Side-chain requirements of a minibinder against ribosomal silencing factor RsfS

The binder covers a surface of RsfS, the ribosomal silencing factor of an Anaerolineae bacterium, that runs from a group of strands to neighbouring helices and is bordered by loops. Aromatic and aliphatic side chains make up much of it, with a few acidic ones among them. The binder is a 79-residue helical protein that lays its second and third helices across this surface. Every effect described here comes from comparing predicted interfaces, so structures and outcomes alike are computed rather than measured.

Target sequence: MTTPVQEQKTVAAGAAGAASLTSTELAHKIIDLVEDKQASNITLLDLRQISVLADYFVICTSESDRQTAAIVDSVAMDLKRGGTRPLNPAEGGKGAGWTLLDFADVVLHVFDPTTRQFYNLEELWKDAPVVVKIQ

Starting binder sequence: MSIREIRRELEKLKKKLKNPGRAEYALWYVEKVEERLEERRGRGGEVEEAEEEALKVLERLLKAIEEELAAEEEEEEEQ

A model of the two together, with the target as the first chain:
């Protein structure tokens, strides 16, 4: 027997909440966008009950700087059209092996394969439920 | 270790590594943790478990970076 997950409202539960995404909705939208750009090893970690860092981490692997740019640009552009912007421009970059878009309660991580393995965030956060896992 | 001590060690390691980007990611993590803990304290929330869990994660990141530096130094000696 499974119970449907209730819709979770963020702090935007004011008079005009119809336009904003919850952190859960945002995380799933980012998953769709990175998948569309052919990212691999896509993982959604639910941190809400175990960490102050964020509500969710979206983690994916990119095989090239060109693919990383396409992923980051697609996510940033699509979400900007919907009124959602990251706290900062994409962080990390060329040569670092990691790139981040930090949306406050949801953080997108784009790693090259070696850096993904090095940090192994899934093991680091092994107590976090894995909500999505796409190879 | 305290979060401040971890930051200090990561800054030292960043200066020694051939690829400082990995230490820079760990430093981003430290900064994010500090910001979120401060926000929680400012709202009067309890932070003890969150801080303890964050320290475990940060210490594991620090250890990974230390191991990367040790590996780089072994490669240089073998040349």
């Amino acid at each position: 027997m499974t119970t449907p997950v209730q819709e979770q409202k963020t702090v935007a539960a004011g008079a005009a909440g119809a336009a904003s995404l919850t952190s859960t909705e945002l995380a799933h939208k980012i998953i769709d966008l990175v998948e569309d750009k052919q990212a691999s090893n896509i993982t959604l970690l639910d941190l809400r009950q175990i960490s102050v860092l964020a509500d969710y981490f979206v983690i994916c692997t990119s095989e090239s700087d060109r693919q990383t740019a396409a992923i980051v640009d697609s996510v940033a552009m699509d979400l900007k059209r919907g009124g959602t912007r990251p706290l900062n421009p994409a962080e990390g970059g060329k040569g670092a092996g990691w790139t981040l878009l930090d949306f406050a309660d949801v953080v997108l991580h784009v790693f090259d394969p070696t850096t993904r393995q090095f940090y192994n965030l899934e093991e680091l956060w092994k107590d976090a439920p894995v909500v999505v896992k796409i190879q | 270790m305290s979060i401040r001590e971890i930051r200090r060690e990561l800054e030292k390691l960043k200066k020694k590594l051939k690829n400082p980007g990995r230490a820079e990611y760990a430093l981003w993590y430290v900064e994010k943790v500090e910001e979120r803990l401060e926000e929680r304290r400012g709202r009067g929330g309890e932070v003890e478990e969150a801080e303890e869990e964050a320290l475990k994660v940060l210490e594991r990141l620090l250890k990974a970076i230390e191991e990367e530096l040790a590996a780089e130094e072994e490669e240089e000696e073998e040349q």

Each trial makes substitutions in the reference, the best binder so far, and is compared with it. The starting design is the first reference.

Trial 1 combines Arg22Ala, Arg36Glu and Glu68Lys, and ranks worse. In the reference, Arg22 on the second helix and Glu68 on the third both lie against target Phe118, while Arg36 forms a salt bridge with target Asp105 and hydrogen bonds to nearby backbone. Glutamate would put like charges together there, but the variant cannot be placed reliably, so its contacts are unknown.

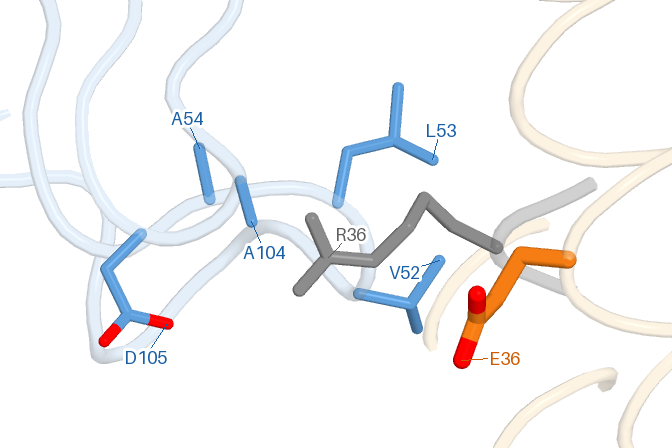
Arg36Glu beside target Val52, Leu53, Ala104 and Asp105, with the old side chain in gray, the new one in orange and target residues in blue. These views use one predicted model apiece and draw its polar contacts as dashes; a bond that most other predictions lack is treated as absent in the text.

With Lys32Tyr, Glu53Arg and Val57Phe in trial 2, predicted affinity decreases sharply. Tyrosine cannot keep the salt bridge from Lys32 to target Asp102, and phenylalanine may be too large for the space Val57 fills against target Leu124 and Trp125. Binder Glu53 had only grazed the target. No dependable structure emerges to test these ideas.

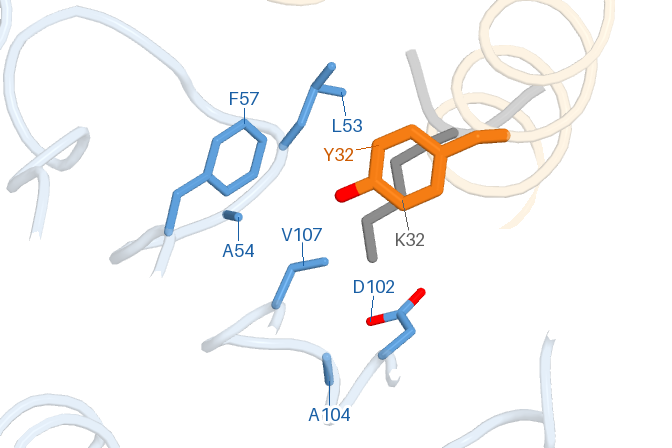
Lys32Tyr near target Leu53, Asp102 and Ala104.

Trial 3, with Lys32Asp, Leu37Met and Val57Phe, also ranks far worse. Aspartate would face target Asp102 with the same charge, and methionine alters a contact with target Val52. The binding mode is again uncertain, and because both trials change positions 32 and 57, neither position can be blamed alone.

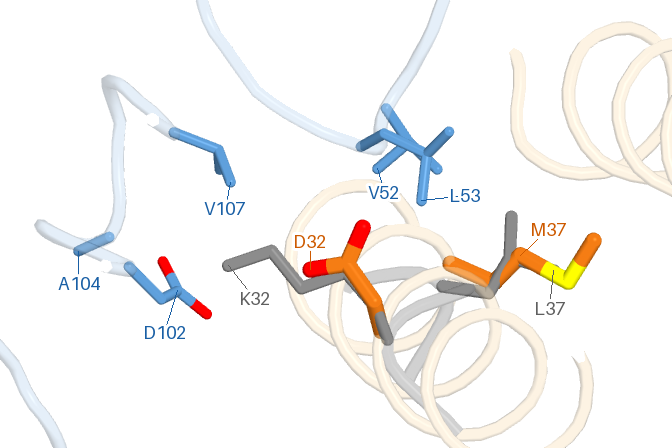
Lys32Asp and Leu37Met, laid onto the earlier design's pose, near target Val52, Leu53 and Asp102.

Trial 4 introduces Trp28Arg, Val33Ala and Leu37Ile, and computed binding goes down steeply. Trp28 had covered Leu100, Asp102 and Val107 on the target's strands and hydrogen-bonded to its Glu91, while Val33 and Leu37 met the target loop at Leu53 and Val52. Losing the broad indole ring is a plausible cause, although the new arrangement is unresolved.

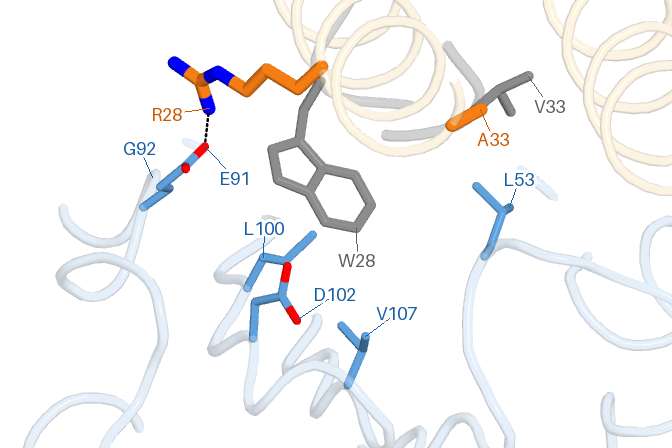
Trp28Arg and Val33Ala with target Leu53, Glu91, Leu100 and Val107.

The trial 5 variant, carrying Tyr25Ile, Leu61Tyr and Glu68Gln, is predicted to bind more weakly. Tyr25 sits among target Trp98, Leu100 and Tyr119 and hydrogen-bonds to His109, a bond isoleucine cannot make. Position 61 also gains bulk where leucine met target Tyr119 and Leu124. The prediction settles on no clear placement.

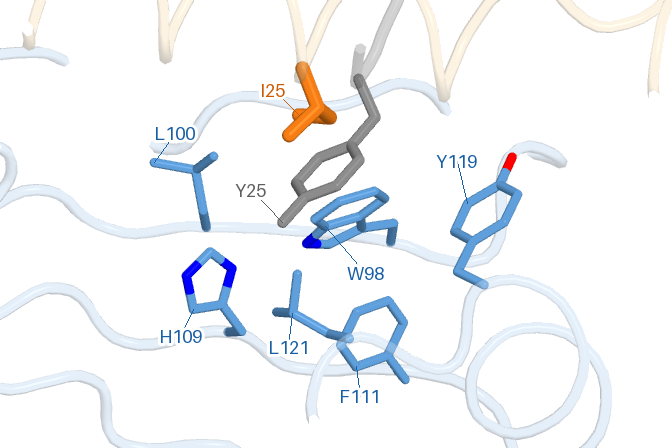
Tyr25Ile among target Trp98, Leu100, His109 and Tyr119.

Trial 6 brings together Gly21Ala, Val30Tyr and Arg60Tyr, and predicted affinity increases greatly. Ala21 keeps the backbone hydrogen bond to target Trp98 and adds packing against Ala96; alanine also suits a helix better than glycine. Arg60 had been close to the like charge of target Lys126. Tyr60 removes that charge, still rests on target Leu124, and hydrogen-bonds to the backbone of Tyr119 and Asn120. Position 30 makes no lasting contact before or after. Positions 21 and 60 therefore offer the likeliest explanations, and all three substitutions enter the reference.

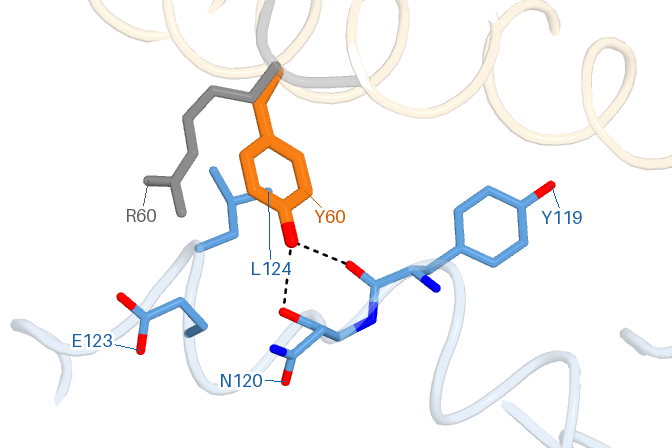
Arg60Tyr beside target Tyr119, Asn120 and Leu124.

After Arg36Glu, Tyr60Ser and Glu68Ser in trial 7, computed binding goes down. Glu36 gives up the arginine's salt bridge and hydrogen bonds and only brushes target Val52. Neither serine holds a contact, presumably being too short to reach target Leu124 or Phe118. The binder shifts, and its Ala21 leaves target Ala96 and Trp98.

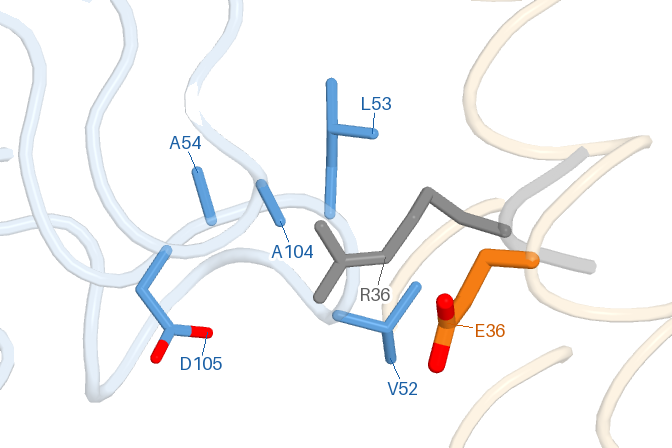
Arg36Glu near target Val52, Leu53 and Asp105.

Trial 8 pairs Ala21Leu with Glu24Leu and ranks far worse. Leu21 still touches target Ala96 but loses the backbone bond to Trp98, and Leu24 gains nothing where glutamate had hardly any contact. Hydrogen bonds from binder Arg22, Tyr25 and Trp28 disappear too, which suggests that a large residue at 21 keeps the helix from seating closely.

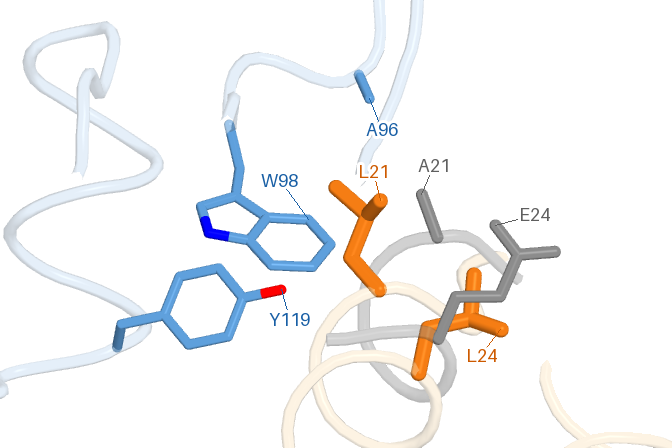
Ala21Leu and Glu24Leu near target Ala96, Trp98 and Tyr119.

Predicted affinity decreases with Tyr25Ile, Arg36Gln and Glu68Gln in trial 9. Ile25 retains target Trp98 but lies toward Glu91 and Gly92, away from Leu100, His109 and Tyr119. Gln36 keeps only its packing on target Val52, and Gln68 leaves Phe118. The branched isoleucine appears unable to fill the tyrosine's site, though the other losses may contribute.

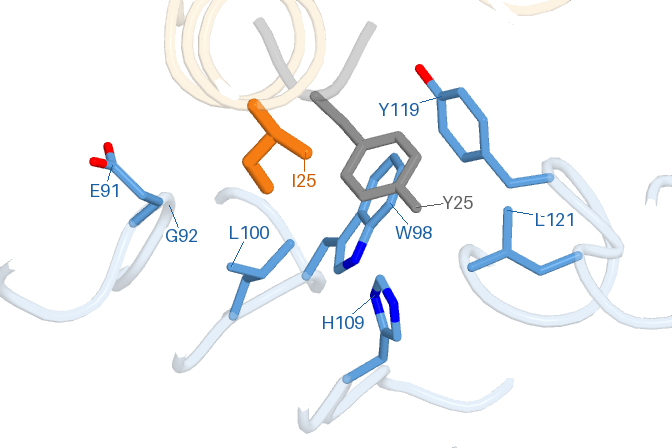
Tyr25Ile with target Glu91, Gly92, Trp98 and His109.

Trial 10 tests Lys18Pro and Arg22Ala, which are predicted to make the binder hold more weakly. Position 18, in a binder loop, has no steady contact in either form, and Ala22 preserves both the packing on target Phe118 and the backbone bond to Tyr119. The contacts do not explain this result.

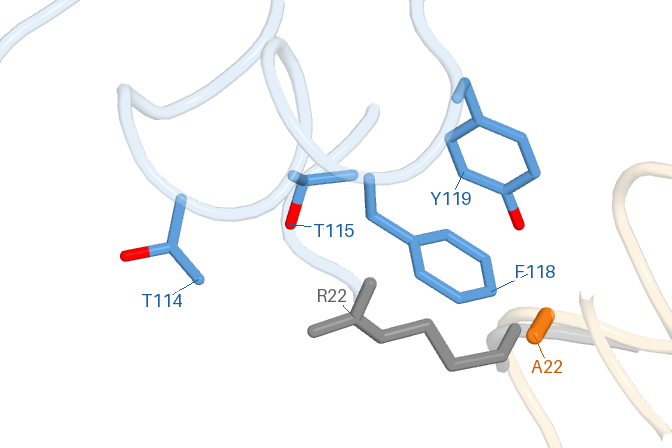
Arg22Ala beside target Phe118 and Tyr119.

The Glu35Arg and Ala64Leu variant of trial 11 is predicted to bind more tightly. On the third helix, Ala64 touched only target Phe118, whereas leucine reaches Tyr119 as well. Position 35 stays clear of the target, so fuller coverage of the two rings is the more evident explanation, although a charge effect is possible. Both substitutions are carried forward.

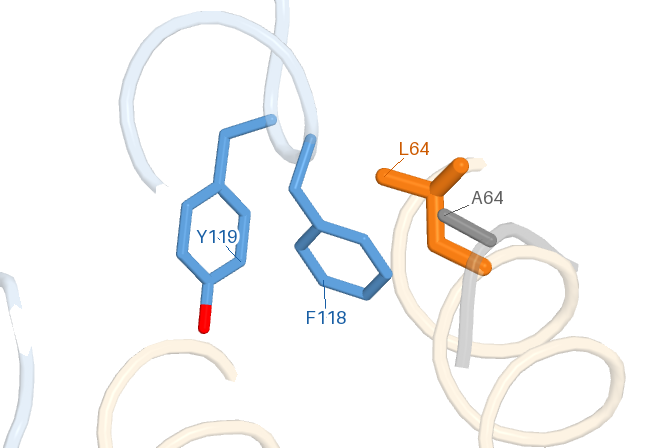
Ala64Leu against target Phe118 and Tyr119.

For Tyr29Asn, Leu64Asn and Glu68Arg in trial 12, computed binding drops a long way. Asn29 keeps target Leu53 but loses Trp125, Asn64 trades Phe118 and Tyr119 for Leu124, and Arg68 comes away from Phe118. Small polar amides are probably poor replacements for side chains that covered aromatic surface.

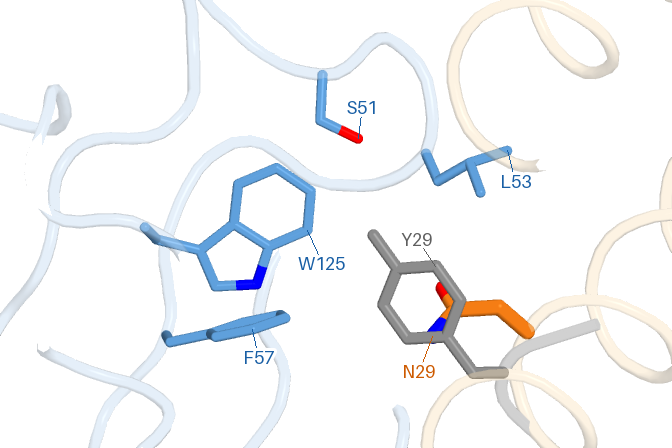
Tyr29Asn near target Leu53, Phe57 and Trp125.

Trial 13 makes Glu24Arg, Tyr60Phe and Leu64Ala, and the variant ranks far worse. Arg24 merely skims the target. Phe60 stays on target Leu124 but, lacking a hydroxyl, loses the bond to the Tyr119 backbone. Ala64 no longer reaches Tyr119, and binder Ile65 and Glu68 lose target Phe118. This supports the readings of trials 6 and 11 without separating hydroxyl from leucine.

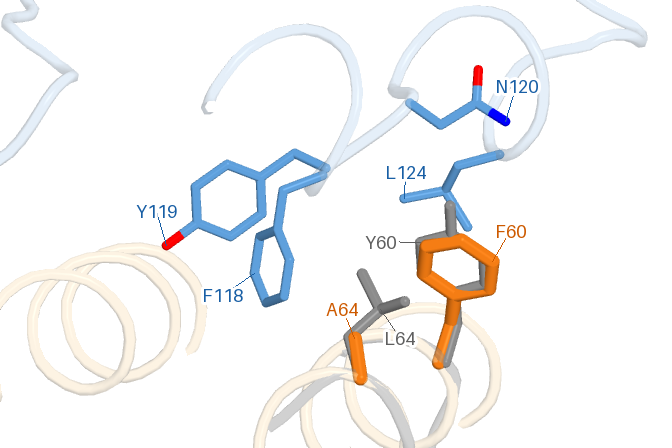
Tyr60Phe and Leu64Ala with target Phe118, Tyr119 and Leu124.

With Arg22Tyr, Tyr29Arg and Arg40Lys, trial 14 is predicted to bind much more weakly. It puts a rigid ring where Arg22 met target Phe118, and a charge where Tyr29 lay on Leu53 and Trp125. Arg40 had been marginal to the interface, so the first two are likelier causes, but the complex is too uncertain to show this.

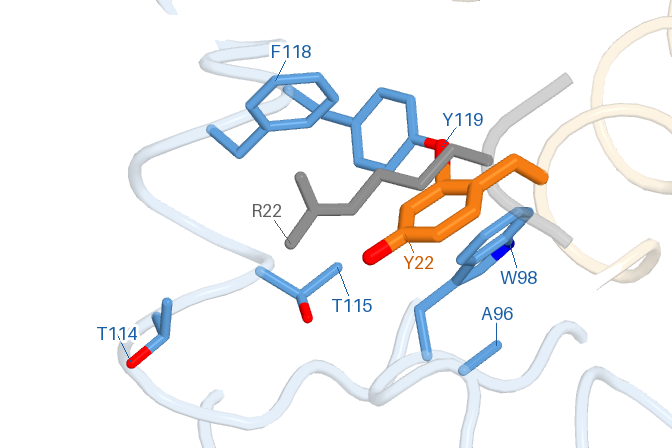
Arg22Tyr near target Thr115, Phe118 and Tyr119.

In trial 15, Tyr25Asp, Tyr60Gln and Glu68Asp bring a large decrease in predicted affinity. Asp25 bonds to the backbone of target Gly93 and touches Trp98, but abandons Leu100, His109 and Tyr119. Gln60 keeps target Leu124 without the backbone bond, and Asp68 stays on Phe118. The binder moves, and new polar contacts elsewhere apparently fail to compensate for the two tyrosines.

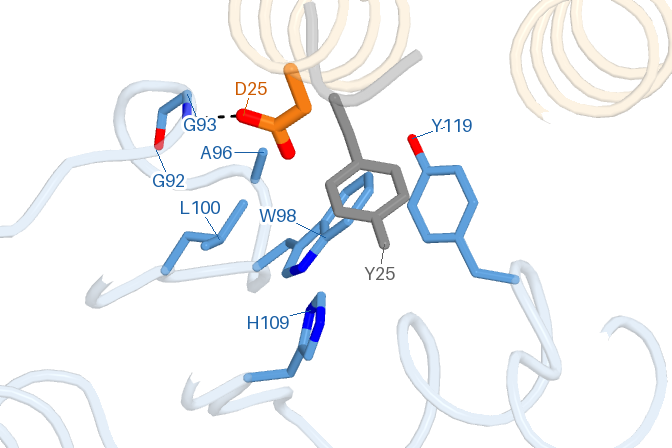
Tyr25Asp with target Gly93, Trp98, Leu100 and His109.

Trial 16 combines Tyr25Gln, Tyr29Arg and Tyr60Phe, and computed binding goes down heavily. Two rings that covered hydrophobic target surface become flexible polar chains, and position 60 loses its hydrogen-bonding hydroxyl. No trustworthy arrangement is found, so the share of each is unknown.

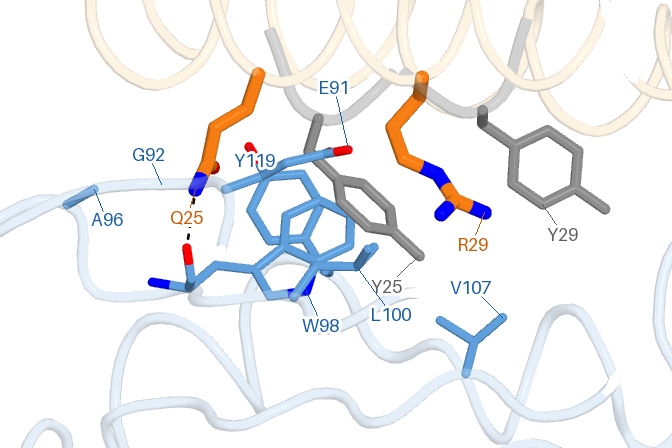
Tyr25Gln and Tyr29Arg near target Trp98, Leu100 and Tyr119.

The variant in trial 17, with Glu24Asp, Arg36Ala and Ala50Val, ranks better. Asp24 remains peripheral, and Val50 sets a larger hydrophobic group against target Val52. Ala36 gives up the arginine's salt bridge and backbone bonds, yet binder Arg35 now pairs with target Asp102, Trp28 packs against that residue, and Glu49 reaches Val52. These gains may offset the loss. Arg36 is thus dispensable in this setting, and its replacement need not account for trials 1, 7 and 9. This variant becomes the reference.

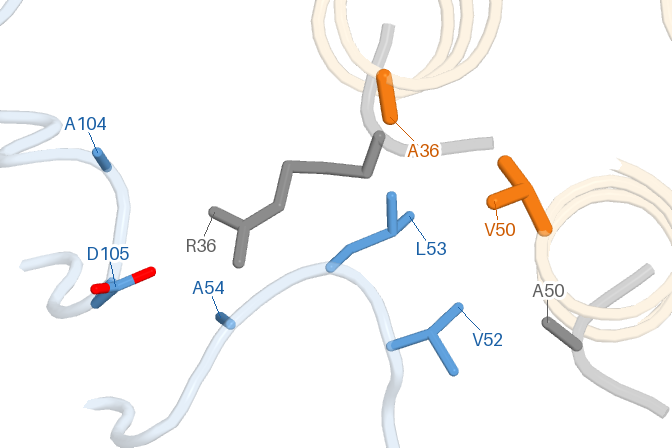
Arg36Ala and Ala50Val near target Val52, Leu53 and Asp105.

Trial 18 introduces Arg22Val, Glu52Arg and Glu72Gln, and predicted affinity is essentially unchanged. Val22 keeps the backbone bond to target Tyr119 and packs on that residue instead of Phe118. Binder positions 52 and 72 remain out of contact, while gains and losses elsewhere seem to balance. The reference is retained.

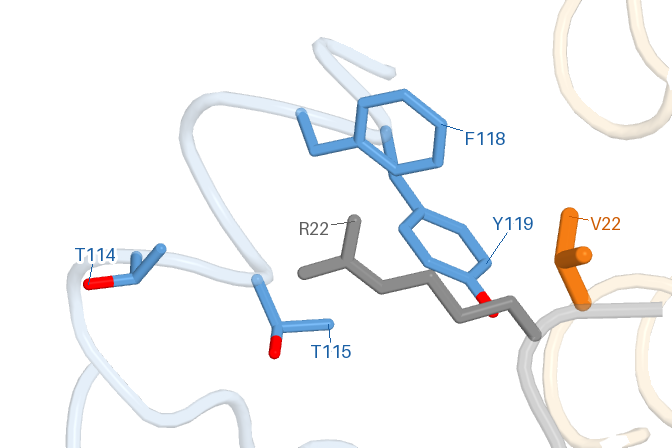
Arg22Val beside target Phe118 and Tyr119.

With Ala21Arg, Tyr25Ile and Glu53Asp in trial 19, the binder is predicted to bind far more weakly. Arg21 exchanges target Ala96 and Trp98 for Gly92, and Ile25 again misses Leu100, His109 and Tyr119. In the reference, Glu53 now hydrogen-bonds to target Ser51 and the Val52 backbone and packs on Leu53 and Trp125. The shorter aspartate only grazes target Ile50. Any of these losses could matter.

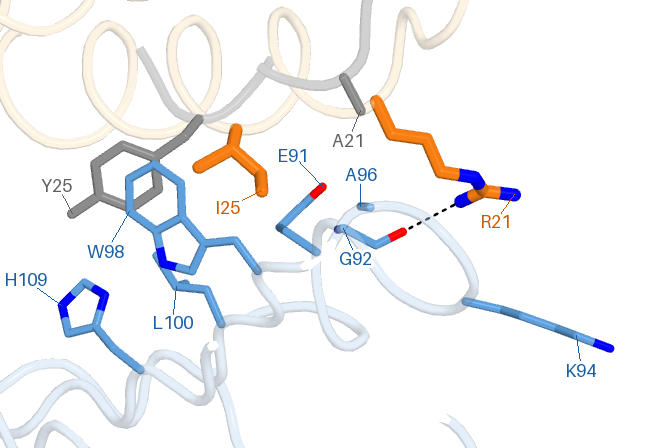
Tyr25Ile and Ala21Arg with target Gly92, Ala96, Trp98 and His109.

The best design overall is that of trial 17, which ranks far better than the start and has a confidently predicted interface. It carries Gly21Ala, Glu24Asp, Val30Tyr, Glu35Arg, Arg36Ala, Ala50Val, Arg60Tyr and Ala64Leu.

Final binder sequence: MSIREIRRELEKLKKKLKNPARADYALWYYEKVERALEERRGRGGEVEEVEEEALKVLEYLLKLIEEELAAEEEEEEEQ

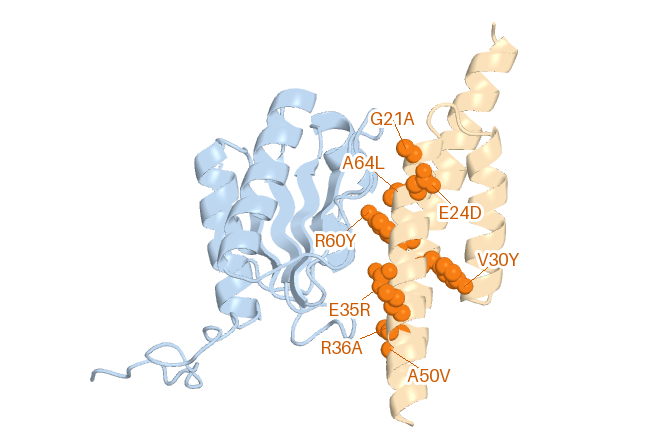
The final complex, with the target in pale blue, the binder in pale orange and side chains that differ from the start as orange spheres.

Because the substitutions came in groups, the preferences of this target remain inferences. On the binder's second helix, the predictions favor a small residue at 21 beside target Ala96 and Trp98, tyrosine at 25 bonded to His109, tryptophan at 28 over Leu100 and Val107, and tyrosine at 29 on Leu53. Positive charges at 32 and 35 complement target Asp102, whereas position 36 can be alanine and position 22 tolerates valine.

On the third helix, they favor valine at 50 against target Val52, a full-length glutamate at 53 reaching Ser51, and a compact hydrophobic residue at 57 on Leu124 and Trp125. Tyrosine at 60 offers both packing and hydrogen bonds to the target backbone, while leucines at 61 and 64, with Ile65 and Glu68, cover target Phe118 and Tyr119. The changes to avoid, by these predictions, are added bulk at 21 or 57, removal of the rings at 25, 28 or 29, loss of the positive charge at 32 or the tyrosine at 60, and a small or polar residue at 64.